# A nanobody interface on a fungal cytochrome c oxidase subunit

The site on this fungal cytochrome c oxidase subunit poses a problem of mixed chemistry. Tryptophans and lysines share its helices, beside a loop rich in nonpolar residues, so a binder must accommodate broad rings and flexible charges together.

Target sequence: MSDIKIETAPFDARFPHTNQTKHCWQNYVDYNKCITKNGEDFPACQQFFKAYRSLCPAEWTTKWDDAKDNGVLPFNLKP

Starting nanobody: EVQLVESGGGVVQPGGSLRLSCVASRIISEFSMFAWYRQTPGNQRDWLATIVMADYTFYADSVKGRFTVSRDNAKNTVYLQMNSLRPEDTALYYCRDLWDNYWGQGTLVTVSS

A model of the two together, with the target as the first chain:
Amino acid sequence: MSDIKIETAPFDARFPHTNQTKHCWQNYVDYNKCITKNGEDFPACQQFFKAYRSLCPAEWTTKWDDAKDNGVLPFNLKP
Amino acid sequence: EVQLVESGGGVVQPGGSLRLSCVASRIISEFSMFAWYRQTPGNQRDWLATIVMADYTFYADSVKGRFTVSRDNAKNTVYLQMNSLRPEDTALYYCRDLWDNYWGQGTLVTVSS
Repeated sequence: MSDIKIETAPFDARFPHTNQTKHCWQNYVDYNKCITKNGEDFPACQQFFKAYRSLCPAEWTTKWDDAKDNGVLPFNLKP
Repeated sequence: EVQLVESGGGVVQPGGSLRLSCVASRIISEFSMFAWYRQTPGNQRDWLATIVMADYTFYADSVKGRFTVSRDNAKNTVYLQMNSLRPEDTALYYCRDLWDNYWGQGTLVTVSS
């Protein structure tokens, strides 16, 4: 088990690993729930913002933001 | 590009159940965000439910608790299970790929005695 983990196929941002996709989405959800509860500038929500900006392709978050703005992803529900 | 085909519509009595299917032509992560809508004559399409990836679901208040959206990964199919149907649920039902903004042709559901 030396250093063979380096030989995996190049990462394709269009088809991320399922775990990374769920992790990206979970932070996006946590951010949106946090700001819904606490306000958009609440400092404690920023950990989720920074996380999903790091984990998620911008194209995805743009699509999710559009869906949210059109009312088909309602994050304003109680936790 | 994505092609969507709905099926499962039909005539059912009030209180009955139907399961609609939406088969997508691709099995890739880009269309892991699907929604169901319905349309009555003379009205805009109303959003009913959204599924994101395999298991994150959202519902309009009008159908929450009666409708369930789900996915069968092996068949690349999204479902809408409709229970406790009412005459006002009579509509043309569409699935939509929210990622690429494609619509299916619709499947008609009629709830009448």

Residues are numbered sequentially along each chain, without an antibody numbering scheme. Nothing here is measured: the structures are predictions, and each effect is judged by a computed interface score. Every mutant is made from, and compared with, the reference, meaning the best design up to that point. Substitutions always refer to the binder.

## CDR1 and CDR2 against the helices

F31V, in CDR1, is superior by the score and becomes the reference. The phenylalanine has no stable contact with the target, whereas valine rests against target W60, although binder W99 loses touch with target W64. A compact, branched side chain probably fits beside the W60 ring more easily.

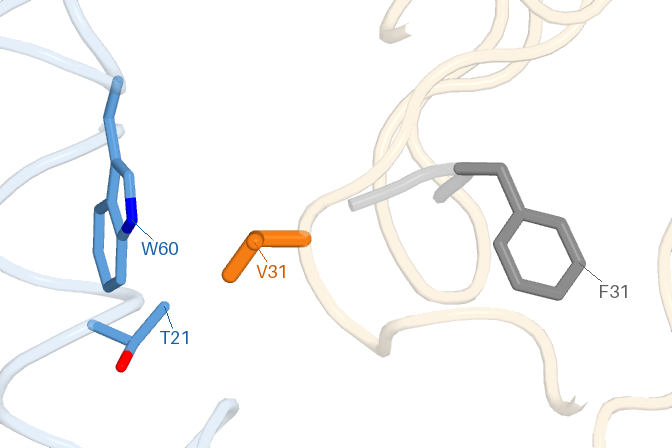
F31V near target T21 and W60, with the old binder laid onto the new pose; in close-ups the old side chain is gray, the new one orange and target residues blue. In every panel, a dashed line is a polar contact in that particular model; the text follows the consensus of the predictions, so the two can differ.

M53H, in CDR2, scores as inferior and is set aside. Histidine lies against target W25 as methionine does, and binder Y56 even gains a hydrogen bond to target Q26 and contact with V29. These contacts do not explain the decline, though a polar ring may be a poorer partner for the tryptophan.

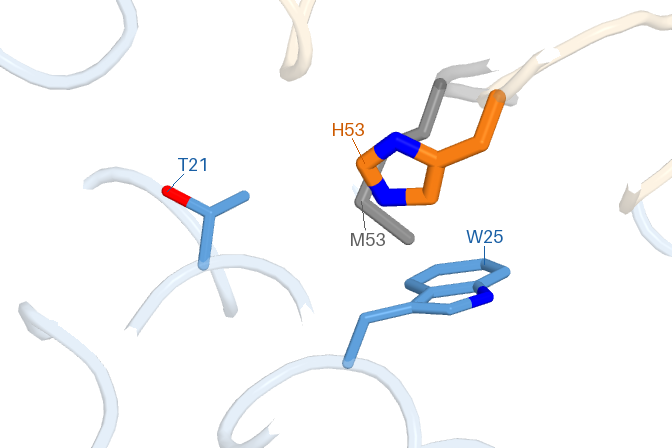
M53H beside target T21 and W25, with the old binder laid onto the new pose.

M33L leaves the score essentially level, so methionine stays. This CDR1 residue reaches target K63, W64 and A67; leucine keeps W64 and trades the others for L73. Binder V31 gains contact and a backbone hydrogen bond with target W64, and binder M53 meets target T21. The gains and losses appear to cancel.

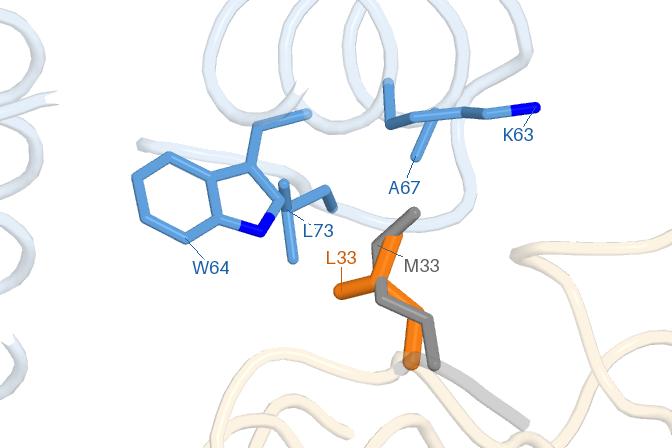
M33L among target K63, W64, A67 and L73.

V31T+V52Y+Y56N+F58L is far inferior by the score and is discarded. No reliable pose emerges, so the new contacts are unknown. In the reference, binder V31 touches target W60, while binder V52, Y56 and F58 surround target W25, with F58 extending to L73, P74 and F75. Reshaping so much nonpolar surface at once is a plausible cause, but no single substitution can be blamed.

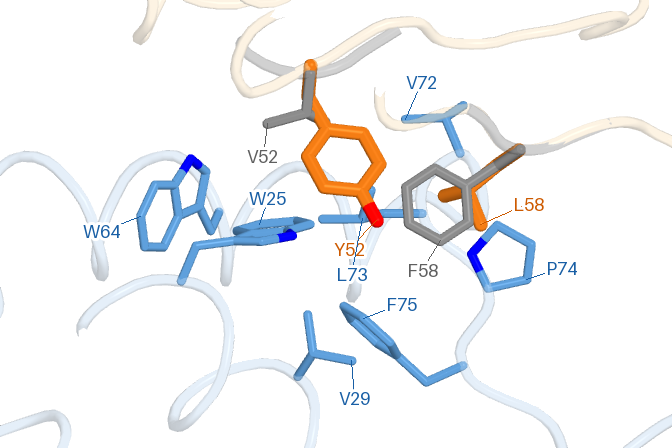
F58L and V52Y near target W25 and the V72–F75 loop, with the mutant laid onto the earlier design's pose.

With Y56F the score is about the same, and the reference keeps its tyrosine. Either ring in this CDR2 position lies against target W25, which suggests that the hydroxyl contributes little in this background.

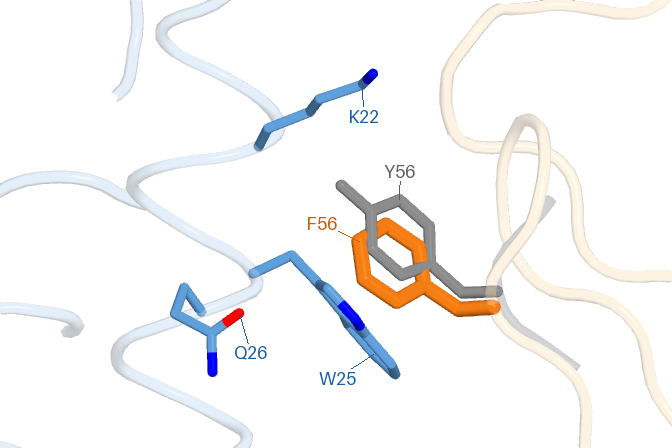
Y56F beside target K22, W25 and Q26.

M33E proves far inferior and is not retained. Of methionine's partners, target K63, W64 and A67, glutamate keeps only W64, and it forms no salt bridge with the lysine. Binder V31 gains the same contacts with target W64 as in M33L, and binder M53 reaches target K22. Since leucine is tolerated here, the likely cost is an unpaired charge in nonpolar surroundings.

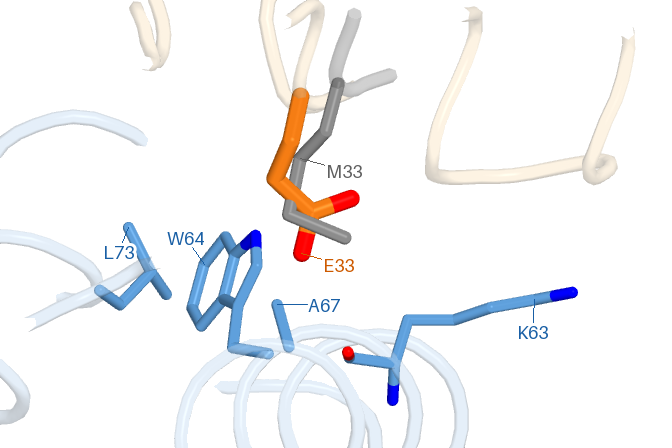
M33E among target K63, W64, A67 and L73.

## CDR3 and the approach to the target loop

By the score, I28L+V31F+A54V+W99F is inferior, and the reference stands. Positions 28 in CDR1 and 54 in CDR2 make no lasting contact before or after. In CDR3, F99 preserves the tryptophan's contacts with target W60 and K63, including the backbone hydrogen bond to K63. The restored F31 touches target T21 and W64 as well as W60, so broader contact does not guarantee improvement. The first mutant makes F31 a suspect, but this combination cannot isolate it.

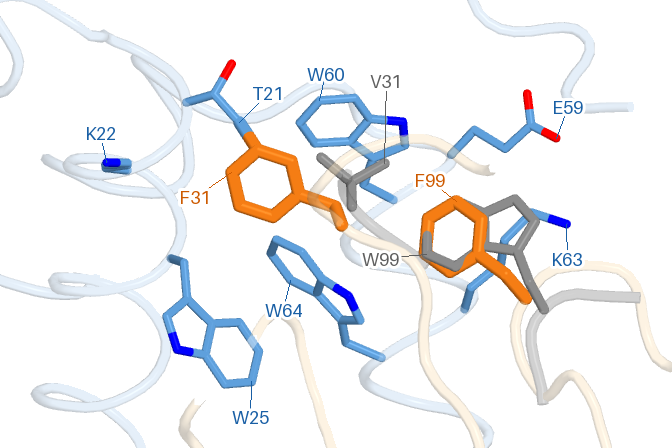
W99F and V31F near target T21, W60, K63 and W64.

T50W also ranks as inferior and is dropped. The CDR2 threonine donates a hydrogen bond to the backbone of target V72; tryptophan gives this up and presses against target W25, L73 and P74. The pose shifts, bringing binder V31 to target W64 and binder M53 to target T21 and K22. Meanwhile binder M33, W47 and F58 part from target K63, V72 and W25, respectively. The large ring seems to gain its contacts by displacing its neighbours.

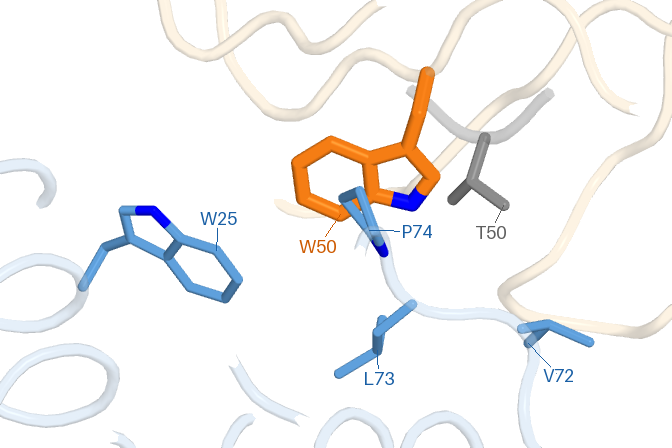
T50W beside target W25, V72, L73 and P74.

The score places T50V+V52L+M53F+L98Y below the reference, which is unchanged. Valine touches target V72 but has no hydroxyl to bond with its backbone. Alongside target W25, binder L52 adds L73, and binder F53 adds T21 and W64. In CDR3, Y98 retains leucine's contact with target V72, reaches A67 and forms hydrogen bonds to D66 and N70. Binder M33, however, loses target K63 and W64. The added bulk may hold CDR1 off the helix, though the individual effects cannot be separated.

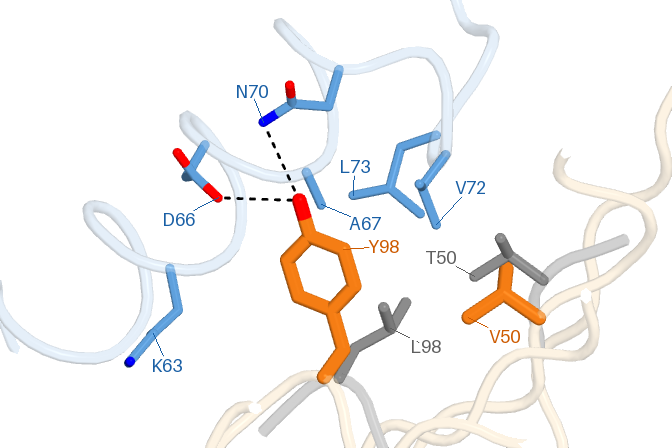
L98Y and T50V near target K63, D66, A67, N70, V72 and L73.

V31T+T50V+Y56F+L98M is far inferior and is abandoned. The mutant cannot be placed on the target with confidence. It alters the binder residues facing target W60 (position 31), V72 (50 and 98) and W25 (56). Y56F is neutral alone, so suspicion falls on the other substitutions or on their combination.

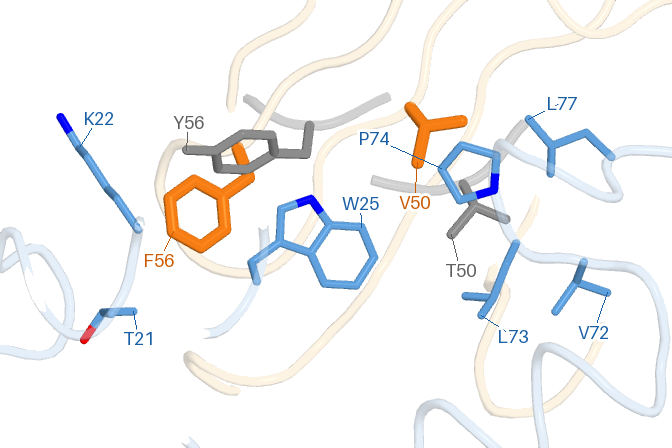
Y56F and T50V near target K22, W25 and the V72–L77 stretch.

F34M+M53I+A54E+W99F is superior by the score, and the whole set passes into the new reference. Position 34 in CDR1 has no stable target contact either way, I53 keeps methionine's contact with target W25, and F99 reproduces the tryptophan's interactions with target W60 and K63. Where alanine contributes no contact, E54 forms a salt bridge with target K22. Binder M33 and T50 also reach target L73, and binder Y56 reaches target V29. The charge pair is an attractive explanation, but no mutant tests it alone.

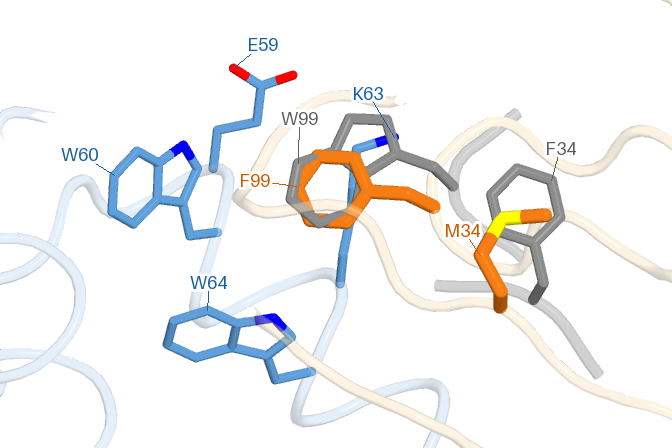
W99F and F34M, shown with target E59, W60, K63 and W64.

For L98A the score is superior, and this mutant takes over as the reference. Leucine sits against target V72, which alanine only grazes. Binder V31 now meets target W64, framework W47 meets target L77, and binder T50 exchanges target L73 for closer contact with V72. Binder F58 leaves target W25, and the backbone hydrogen bond from binder F99 to target K63 disappears. Removing bulk from CDR3 may let the surrounding surface settle more favorably.

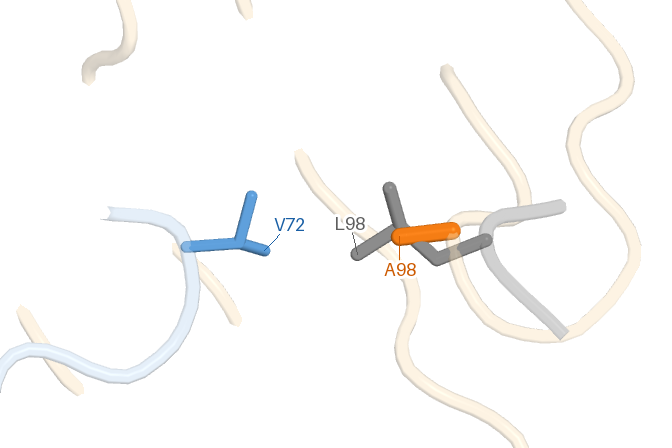
L98A beside target V72.

## Position 58 and the loop surface

F58I is inferior by the score, so phenylalanine remains. The ring spans target L73, P74 and F75, but isoleucine falls short of F75. Binder T50 also loses its close fit against target V72, and the binder's framework K64 loses target P79. A broad aromatic face appears to help seat this whole loop.

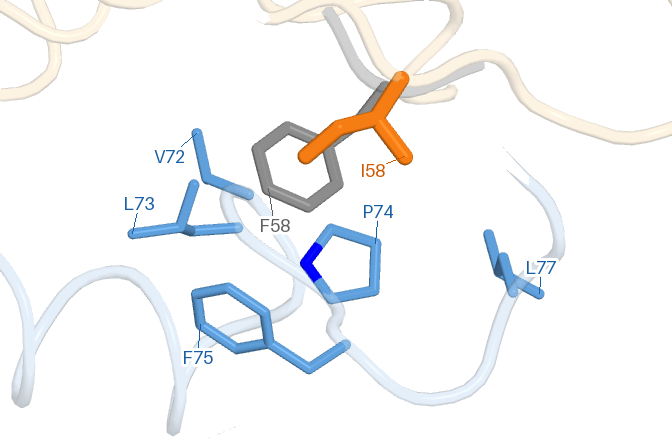
F58I against target V72, L73, P74, F75 and L77.

E30D+A35T+F58L+R96M scores as far inferior and is not carried forward. The prediction yields no dependable arrangement. In the reference, E30 of CDR1 touches and hydrogen-bonds to target T21, A35 of CDR1 and R96 of CDR3 only brush target V72, and binder F58 covers the loop. Losing that ring is a plausible contributor, given F58I, but the shorter acid and the other substitutions may also matter.

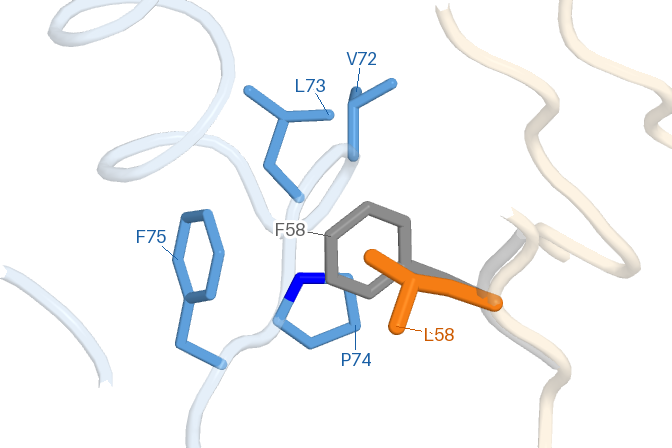
F58L near target V72, L73, P74 and F75, with the mutant laid onto the earlier design's pose.

## Position 31 and the helical tryptophans

V31S gives a far inferior score, and valine is kept. Valine now contacts both target W60 and W64, whereas serine reaches only W60. Further away, binder W47 loses target L77 and binder K64 loses target P79. A small polar side chain presumably covers the rings poorly and weakens the seating of the whole binder.

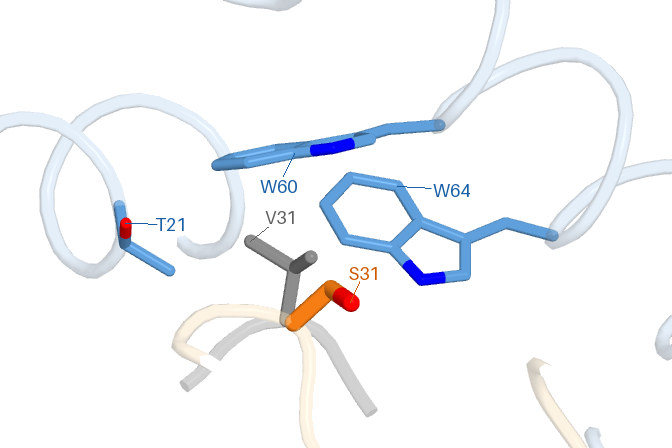
V31S beside target T21, W60 and W64.

V31F is inferior by the score, though less so than V31S, and is likewise set aside. Phenylalanine retains target W60 but misses W64, and binder W47 again loses target L77. Together with the first mutant, this suggests that position 31 needs a compact shape as well as nonpolar character.

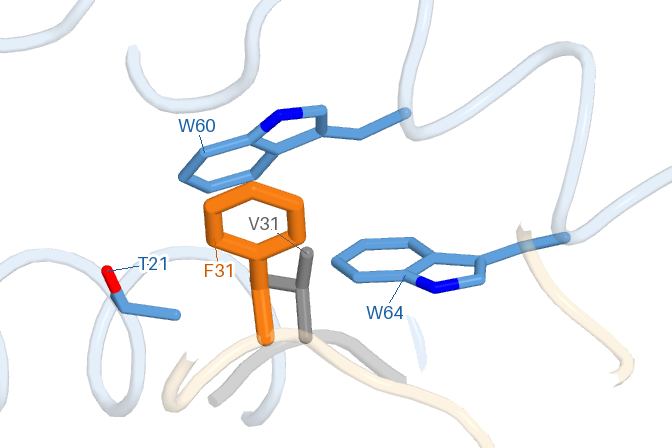
V31F beside target T21, W60 and W64.

## The assembled interface

The best design overall is the L98A mutant, which differs from the start by F31V+F34M+M53I+A54E+L98A+W99F. It is far superior to the starting nanobody by the score, and its interface is predicted with confidence.

Final sequence: EVQLVESGGGVVQPGGSLRLSCVASRIISEVSMMAWYRQTPGNQRDWLATIVIEDYTFYADSVKGRFTVSRDNAKNTVYLQMNSLRPEDTALYYCRDAFDNYWGQGTLVTVSS

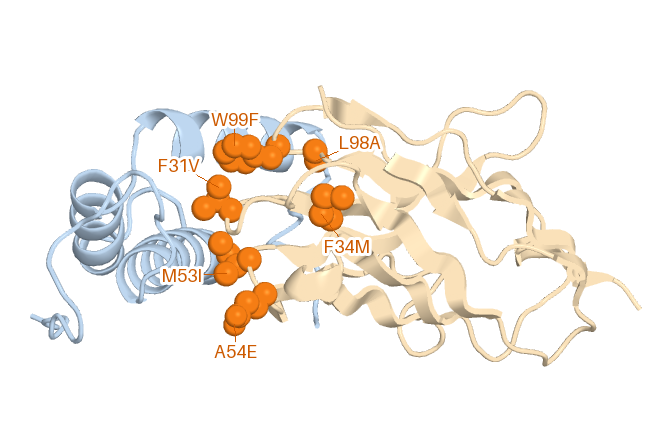
The whole final complex, with the target pale blue, the binder pale orange and side chains that differ from the start as orange spheres.

The predictions favor close-fitting nonpolar cover for the target's tryptophans. Around target W60 and W64, this means valine at binder position 31, methionine or leucine at 33, and an aromatic ring at 99. Target W25 is covered by binder V52, I53 and a ring at 56. Along the target loop, the favored arrangement has phenylalanine at 58, support from framework W47, threonine at 50 bonding to the V72 backbone, and a small residue at 98.

Polar contacts complete the modelled interface, although none is tested in isolation. Binder E54 and D100 form salt bridges with target K22 and K63, while binder E30, Y56 and K64 hydrogen-bond to target T21, K33 and the K78 backbone, respectively.

The predictions disfavor serine or phenylalanine at 31, glutamate at 33, tryptophan at 50, histidine at 53 and isoleucine at 58. More generally, they favor charges with a partner to pair with, and side chains that fill their own space without costing their neighbours contact.